The target is a DUF1905 domain-containing protein from Paucilactobacillus nenjiangensis: MESKHFTYDTKIQQSEIGKGGAFVIFPFNIKAMFDKGRVKVNAKFDGVSYSGSVVNMGLKDNDGNVCYILGITKAIRKEIQKEIGDNVNVEVDVIP

The starting binder was a nanobody (VHH): QVQLVESGGGLVQPGGSLRLSCAASGFTFSDYDMGWFRQDPGKEREFVAALIVRGDTKAYADSVKGRFTISRDNAKNTLYLQMNNPKPEDTAVYYCARGKRSLYIYSESEIAYWGQGTQVTVSS

Predicted complex (target, then binder):
């Protein structure tokens, strides 16, 4: 299955890198789908637009598979009135 | 031995509701990503919804977003798909699936185990 548009609900998690940052997972295998280790995206967090990248920052699942992430800035968190630990609706459009 | 057994399928009218269940055994239920796929005759299985342990994440295909809800009850080792406002195009055999502990249960190739399937028919 090939798709450029993704929608999911996930928890906002605290970044272990760069202390004070936050991210959401991107639960799709961008290497398998796009043959890339990172992709540029247009995203929405609870309907609020964000342009960024889905990246590999070293997070792995229990089987050693890459867990890709998408950052969620402090400005976005303030606008949607959510904090680390809260659920957020994420929409992602991948830019080839 | 991993077993996934779907139930709750049947005939439903458009605009109604139906809840599918998937009883799971043979593994630590709460540790694994799980999902629902569906299939029309002669076609490949299509992703419907996933429940991913990391981040308590729920993902849906665009065609069912806002109408279907995936959930689970860890005490009963059961995965659910609540199908609200079904449409005729939702007619298919629905399969419960368990991932390889991977976050990537979006595609059929990431699935380690399948249930037998349960038929859902949405009449016009």
């Amino acid at each position: 299955m090939e798709s450029k548009h993704f929608t999911y609900d996930t928890k906002i998690q605290q970044s272990e890198i760069g202390k004070g940052g936050a991210f959401v997972i991107f639960p799709f295998n961008i290497k398998a789908m796009f043959d890339k280790g990172r992709v540029k995206v247009n995203a929405k967090f609870d309907g609020v637009s964000y342009s960024g990248s889905v990246v590999n920052m070293g997070l792995k699942d229990n089987d050693g598979n890459v867990c890709y992430i998408l950052g969620i800035t402090k400005a976005i968190r303030k606008e949607i009135q959510k904090e680390i630990g809260d659920n957020v609706n994420v929409e992602v459009d991948v830019i080839p | 031995q991993v077993q996934l057994v779907e139930s709750g399928g049947g005939l439903v009218q458009p605009g109604g509701s139906l809840r599918l269940s998937c009883a799971a055994s043979g593994f630590t239920f709460s540790d694994y990503d799980m999902g629902w796929f569906r299939q029309d005759p002669g076609k490949e299985r299509e992703f419907v919804a996933a429940l991913i342990v990391r981040g308590d994440t729920k993902a849906y295909a665009d065609s069912v977003k806002g109408r279907f809800t995936i959930s689970r009850d860890n005490a009963k080792n059961t995965l659910y798909l609540q199908m609200n406002n079904p449409k005729p195009e939702d007619t298919a055999v629905y399969y419960c699936a368990r991932g390889k502990r991977s976050l990537y249960i979006y595609s059929e190739s990431e699935i380690a185990y399948w249930g037998q399937g349960t038929q859902v028919t949405v009449s016009s």

The site spanned target strands carrying Phe6 to Lys11 and Ile25, loops around Pro27 to Asn29 and Leu59 to Tyr68, and a helix bearing Met33. The nanobody's CDR2 lay along the strands, while CDR3 mostly met the loops. Numbering is sequential along each chain and follows no antibody scheme.

All structures and binding outcomes here were computed, and none was measured experimentally. Each round made one change to the parent, meaning the best design up to that point.

## Round 1: Thr57Ala

The binder's Thr57, in CDR2, sat against target Tyr8, Thr10, Ile25 and Pro27 and hydrogen-bonded to Thr10. With alanine there, the design ranked far worse, and the complex could not be modelled with confidence. Removing the hydroxyl and a methyl probably cost both the hydrogen bond and a close fit.

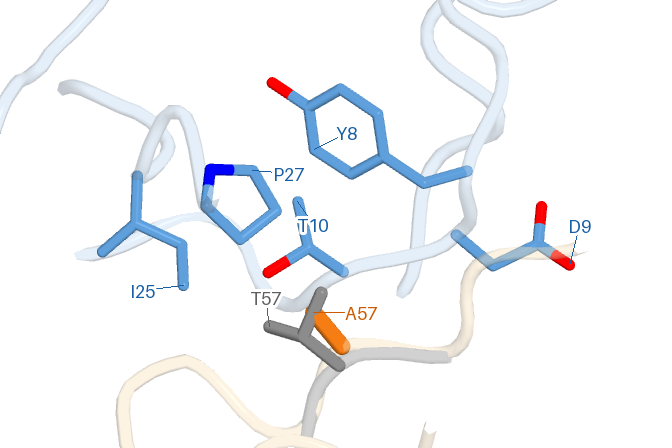
Thr57Ala, with the old side chain gray, the new one orange, and target Tyr8, Asp9, Thr10, Ile25 and Pro27 blue. Each close-up shows one of several predicted models, with close polar atoms joined by dashes; only those that persist from model to model count as bonds in the text.

## Round 2: Arg54Tyr

Arg54 in CDR2 lay across target Ile25, Leu59 and Cys67 and hydrogen-bonded to the backbone of Lys60. Tyrosine was computed to be unfavorable. Its ring kept the three nonpolar contacts and added target Gln13, but the hydrogen bond disappeared, and binder Thr57 left target Ile25. Arginine may suit this spot because it offers both a greasy stem and a far-reaching donor.

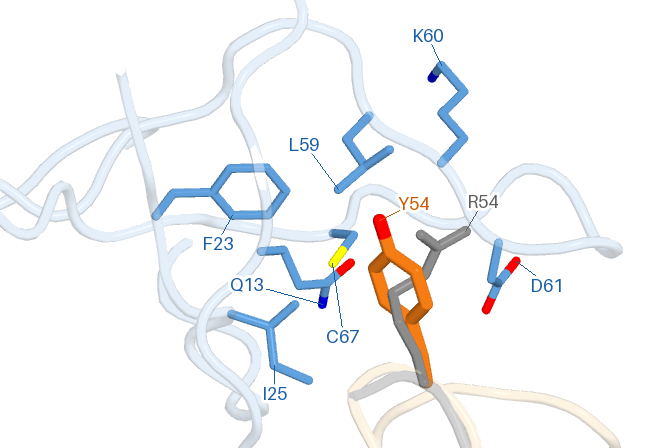
Arg54Tyr beside target Gln13, Ile25, Leu59, Lys60 and Cys67.

## Round 3: Thr57Leu

Leucine replaced binder Thr57, the hydrogen-bond partner of target Thr10 and a neighbor of Tyr8, Ile25 and Pro27. By the model, this design was much less likely to bind. No reliable pose emerged. Although the surroundings are partly hydrophobic, leucine is longer and has no hydroxyl, and either difference could have mattered.

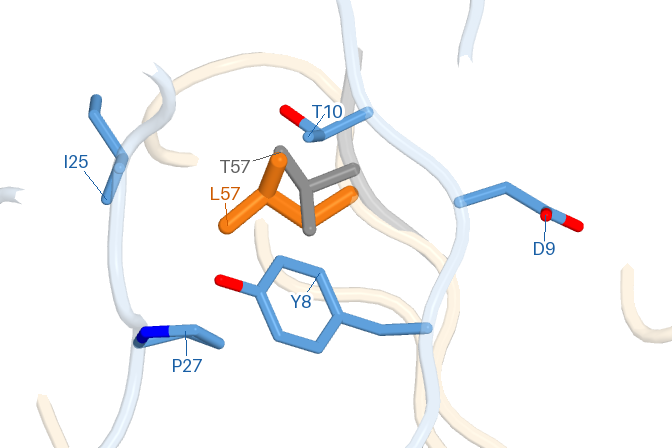
Thr57Leu among target Tyr8, Thr10, Ile25 and Pro27.

## Round 4: Tyr104Asp

In CDR3, Tyr104 rested on target Phe28, Asn29 and Tyr68 and hydrogen-bonded to the Val66 backbone. The change to aspartate was expected to hurt. The new residue only grazed target Asn29, Ala32 and Met33, though binder Asp56 gained a salt bridge to target Lys11. A short, charged side chain was probably a poor match for this partly aromatic patch.

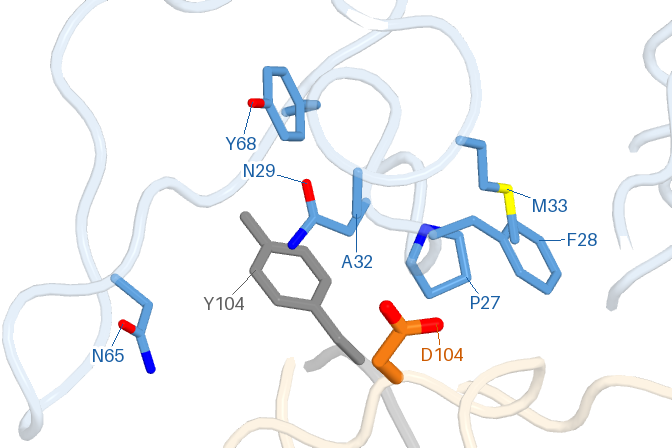
Tyr104Asp near target Phe28, Asn29, Ala32, Met33 and Tyr68.

## Round 5: Thr57Asn

Binder Thr57, tucked against target Tyr8, Thr10, Ile25 and Pro27, became asparagine. This was computed to be strongly unfavorable, leaving no trustworthy placement of the nanobody. Polarity alone was apparently insufficient, perhaps because an amide cannot reproduce the geometry of threonine's hydroxyl and methyl.

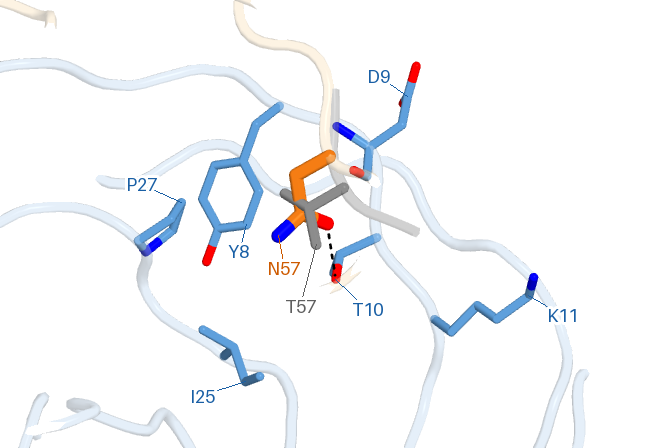
Thr57Asn with target Tyr8 to Lys11, Ile25 and Pro27.

## Round 6: Gly55Arg

Gly55 in CDR2 used its backbone to hydrogen-bond with target Thr10 and the backbone of Lys11. Arginine ranked far worse than the parent. Without a dependable structure the cause is uncertain, but another positive charge beside binder Arg54 and target Lys11 may have been repelled.

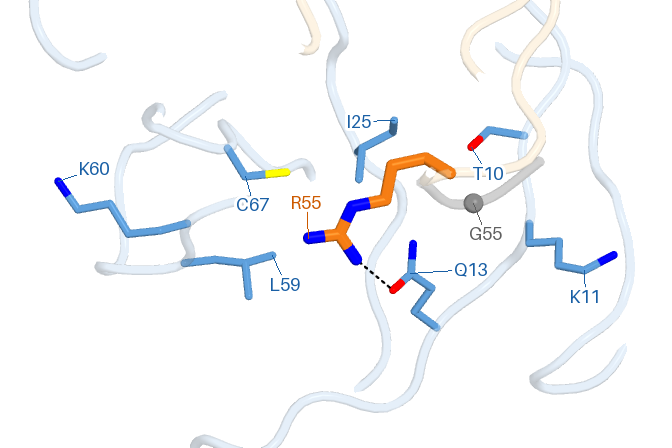
Gly55Arg near target Thr10, Lys11, Gln13 and Ile25.

## Round 7: Thr57Phe

Phenylalanine took the place of binder Thr57 against target Tyr8, Thr10, Ile25 and Pro27. Predicted binding fell sharply, and again the model settled on no convincing complex. Smaller, larger and polar replacements had now all fared badly, suggesting that the site favors threonine's combination of compact shape and hydrogen bonding.

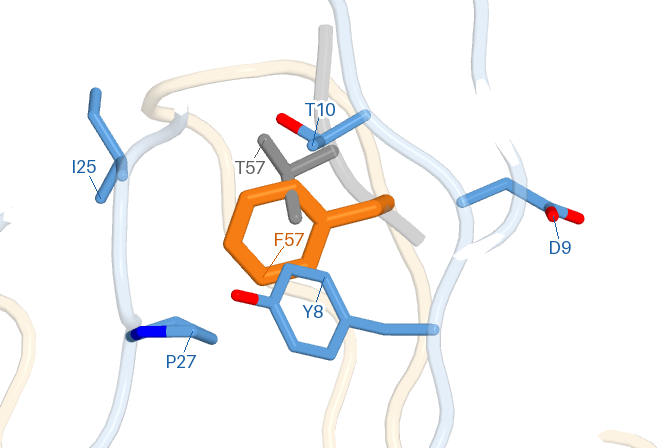
Thr57Phe among target Tyr8, Thr10, Ile25 and Pro27.

## Round 8: Gly55Trp

Binder Gly55, with its backbone bonds to target Thr10 and Lys11, became tryptophan. The design ranked about level with the parent, which was retained.

The indole lay on target Gln13, Phe23, Ile25 and Cys67, and the bond to Thr10 survived. Binder Asp56 gained polar contacts with target Lys11 and Asn87, and binder Tyr60 a backbone bond with target Thr7. However, position 55 lost its bond to Lys11, and binder Arg54 came off target Ile25. Bulk could evidently be accommodated, with gains and losses perhaps cancelling.

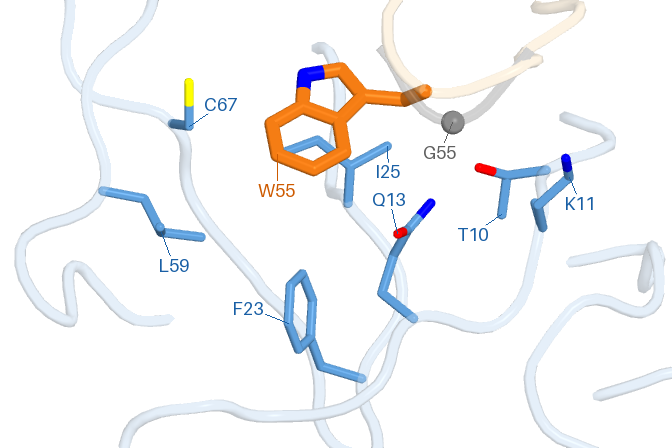
Gly55Trp beside target Thr10, Gln13, Phe23, Ile25 and Cys67.

## Round 9: Arg54Gly

This change removed the binder side chain that spanned target Ile25, Leu59 and Cys67 and reached the Lys60 backbone. It was expected to hurt badly, and no bound arrangement was predicted with confidence. Tyrosine had at least preserved the packing, whereas glycine offers none and may also have loosened CDR2.

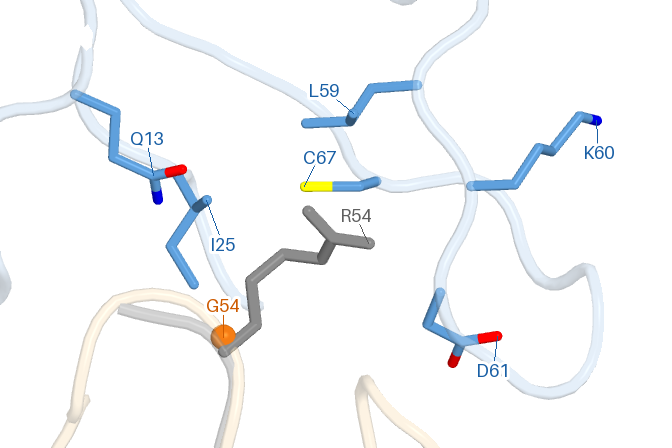
Arg54Gly with target Ile25, Leu59, Lys60 and Cys67.

## Round 10: Gly55Thr

Threonine replaced binder Gly55, whose backbone bonded to target Thr10 and Lys11. The result ranked worse. Thr55 kept the Lys11 bond and touched target Ile25 but lost the Thr10 bond, while binder Arg54 lost its hold on target Ile25 and Lys60. New hydrogen bonds to target Asp63 and Asn87 did not compensate. Branching so near the backbone may have disturbed the neighboring arginine.

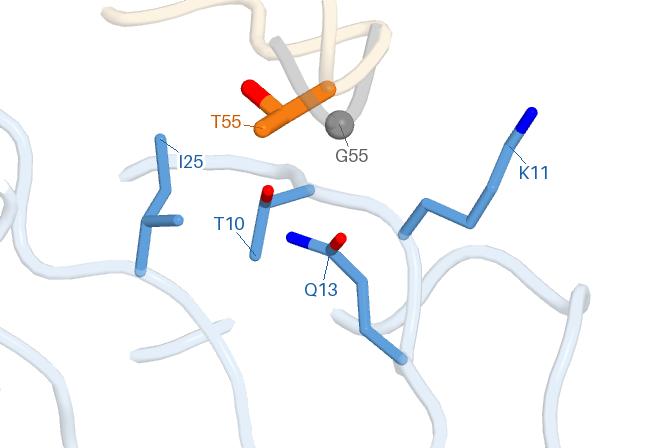
Gly55Thr next to target Thr10, Lys11, Gln13 and Ile25.

## Round 11: Tyr104Ile

Binder Tyr104, in contact with target Phe28, Asn29, Tyr68 and the Val66 backbone, became isoleucine. The change was computed to be roughly neutral and was not carried forward. Isoleucine merely brushed target Asn29, so the contacts do not explain why it was tolerated.

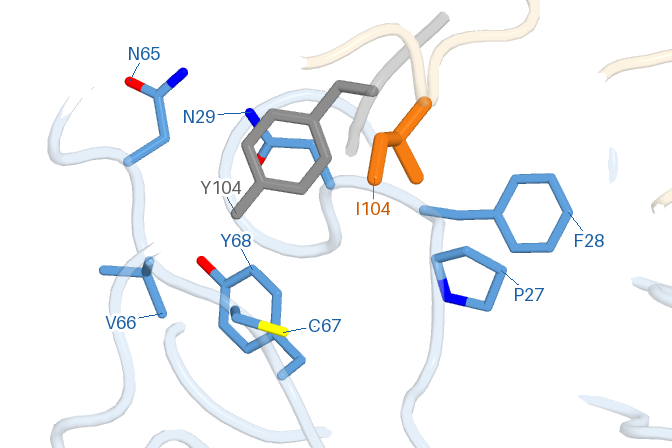
Tyr104Ile near target Phe28, Asn29, Val66 and Tyr68.

## Round 12: Asp33Ser

Asp33, in the binder's CDR1, had no consistent contact with the target. Serine ranked better, and this design became the parent. Ser33 made no lasting contact either, but binder Tyr104 picked up target Pro27 while binder Thr57 lost target Ile25. The benefit was presumably indirect, perhaps because removing a charge altered how the binding loops settled.

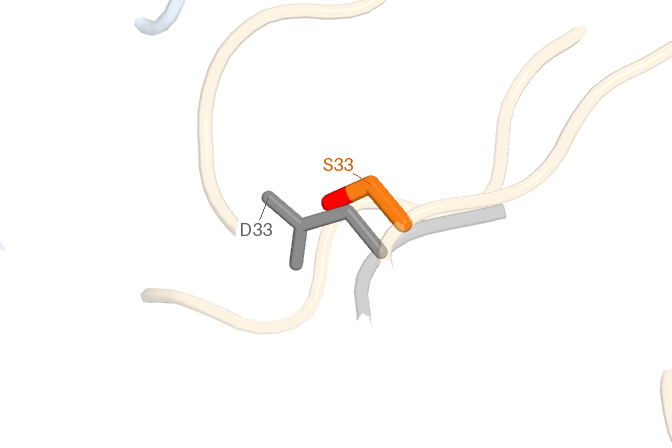
Asp33Ser, with no target residue close enough to be drawn.

## Round 13: Tyr104Trp

In the new parent, binder Tyr104 touched target Pro27, Phe28, Asn29 and Asn65 and still bonded to the Val66 backbone. Tryptophan made binding less likely, by the model. It retained only Pro27, and binder Tyr106 lost target Phe6, although binder Thr57 regained target Ile25. The larger ring probably could not sit where the phenol had.

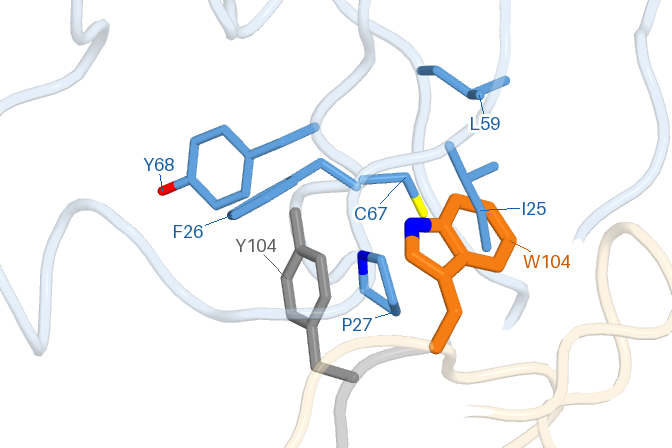
Tyr104Trp, with the old binder laid onto the new pose, near target Ile25, Pro27 and Tyr68.

## Round 14: Tyr104Leu

Leucine was next to replace binder Tyr104 between the target's Pro27 to Asn29 loop and its Asn65 and Val66. This was computed to be unfavorable. Leucine held Pro27 and Phe28 but gave up both asparagines and the hydrogen bond. Binder Ile52 also left target Pro27, while binder Thr57 regained target Ile25. These losses may have contributed, but they do not explain why isoleucine, with less contact, had been tolerated in the earlier parent.

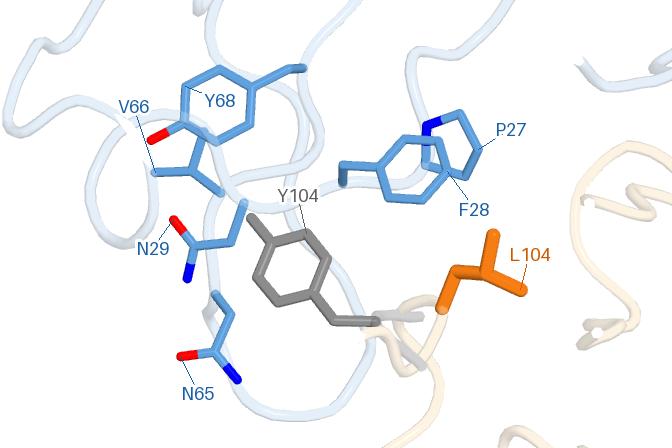
Tyr104Leu with target Pro27, Phe28, Asn29 and Val66.

## Round 15: Tyr104Asn

Binder Tyr104, lying on target Pro27, Phe28, Asn29 and Asn65 and bonded to Val66, was changed to asparagine. The design ranked far worse. Only the Asn29 contact remained, and binder Tyr106 slipped off target Phe6. Together with the aspartate result, this suggests that short polar residues supply too little hydrophobic surface here.

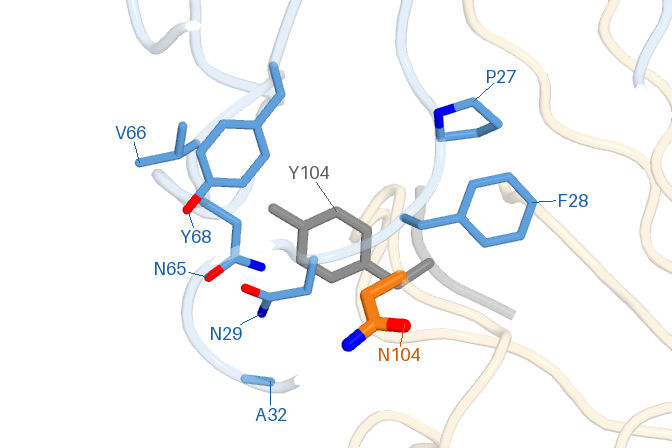
Tyr104Asn beside target Pro27, Phe28, Asn29 and Asn65.

## Round 16: Tyr106Trp

Further along CDR3, Tyr106 contacted target Ser3, Phe6, Phe28 and Met33 and hydrogen-bonded to Ser3. Tryptophan was expected to hurt binding. It found no stable contact with the target, possibly because the wider indole did not fit against this cluster of aromatic and methionine side chains.

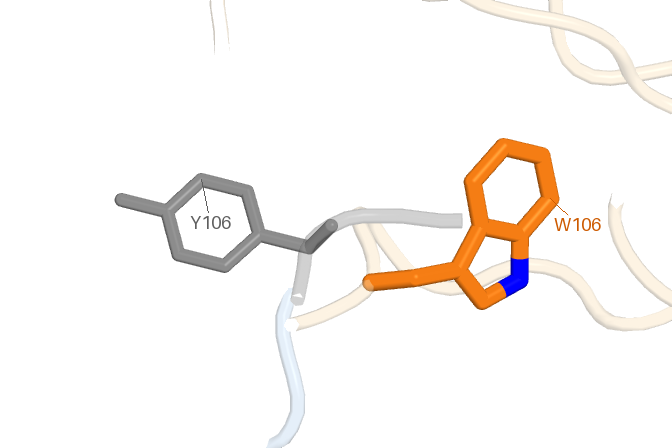
Tyr106Trp, with the old binder laid onto the new pose and no target residue near enough to draw.

## Round 17: Gly55Ala

Alanine added a methyl group to binder Gly55, the backbone partner of target Thr10 and Lys11. The change was computed to be favorable and joined Asp33Ser in the parent. Ala55 kept both hydrogen bonds and reached target Ile25, while binder Asp56 gained hydrogen bonds to target Asn87. Unlike threonine or tryptophan, alanine touched Ile25 without taking that contact from binder Arg54, which may explain its advantage.

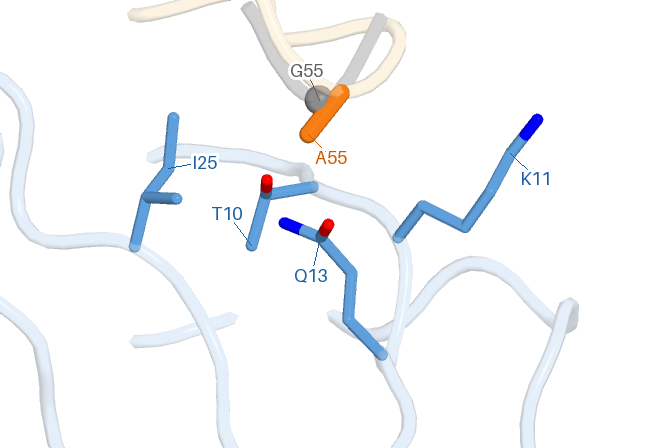
Gly55Ala next to target Thr10, Lys11, Gln13 and Ile25.

## Round 18: Ser107Leu

Ser107 in CDR3 had no persistent partner on the target. With leucine, the nanobody was more likely to bind, by the model, and the change was kept. Leu107 settled against Met33 on the target helix, and binder Arg101 gained a salt bridge to target Asp63. These additions apparently outweighed the hydrogen bonds lost from binder Ala55 to target Thr10 and from binder Asp56 to target Asn87.

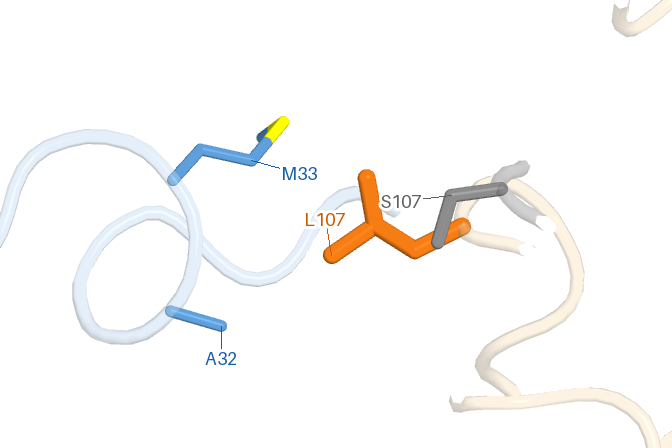
Ser107Leu beside target Ala32 and Met33.

## Round 19: Leu103Phe

Leu103 in CDR3 nestled against target Pro27, Asp61 and Cys67. Phenylalanine left the ranking essentially unchanged, so the parent stayed. The ring kept those contacts and added target Ile25. Elsewhere, hydrogen bonds to target Thr10 and Asn87 returned, binder Thr57 traded target Tyr8 for Ile25, and the salt bridge to target Asp63 disappeared. It looked like an even exchange.

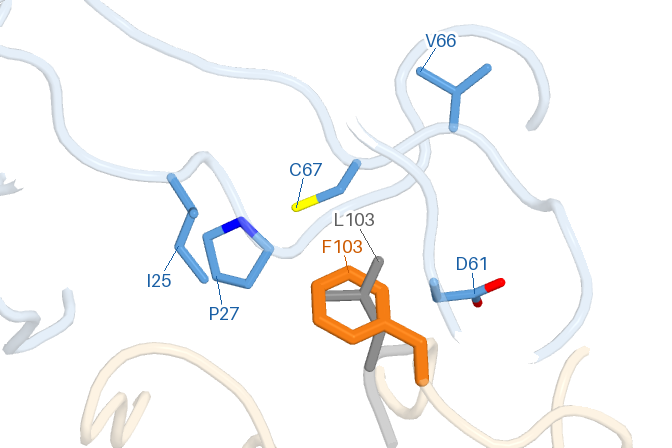
Leu103Phe among target Ile25, Pro27, Asp61 and Cys67.

## The final design

The best design was Asp33Ser + Gly55Ala + Ser107Leu, which ranked far better than the start and had a confidently predicted interface.

Its sequence was: QVQLVESGGGLVQPGGSLRLSCAASGFTFSDYSMGWFRQDPGKEREFVAALIVRADTKAYADSVKGRFTISRDNAKNTLYLQMNNPKPEDTAVYYCARGKRSLYIYLESEIAYWGQGTQVTVSS

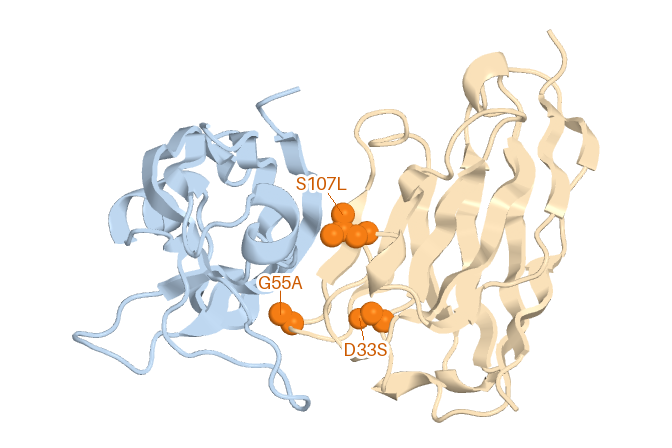
The final complex, with the target pale blue, the binder pale orange, and the side chains of Asp33Ser + Gly55Ala + Ser107Leu as orange spheres.

The predictions favor a binder that fits closely along the target's strand, where binder Lys58 and Tyr60 paired backbones with target Asp9 and Thr7. Within CDR2, they favor threonine at 57 for its bond to target Thr10, arginine at 54 to cross target Ile25 and Leu59 and reach the Lys60 backbone, and a small methyl at 55.

In CDR3, they favor hydrophobic cover for target Pro27, Phe28 and Met33: leucine or phenylalanine at 103, tyrosine at 104 and 106, and leucine at 107. Isoleucine was the only tolerated alternative tried at 104. Away from direct contact, serine is preferred over aspartate at binder position 33.

The binder changes to avoid, by these predictions, are replacing Thr57, putting glycine or tyrosine at 54, arginine or threonine at 55, leucine or short polar residues at 104, and tryptophan at either 104 or 106.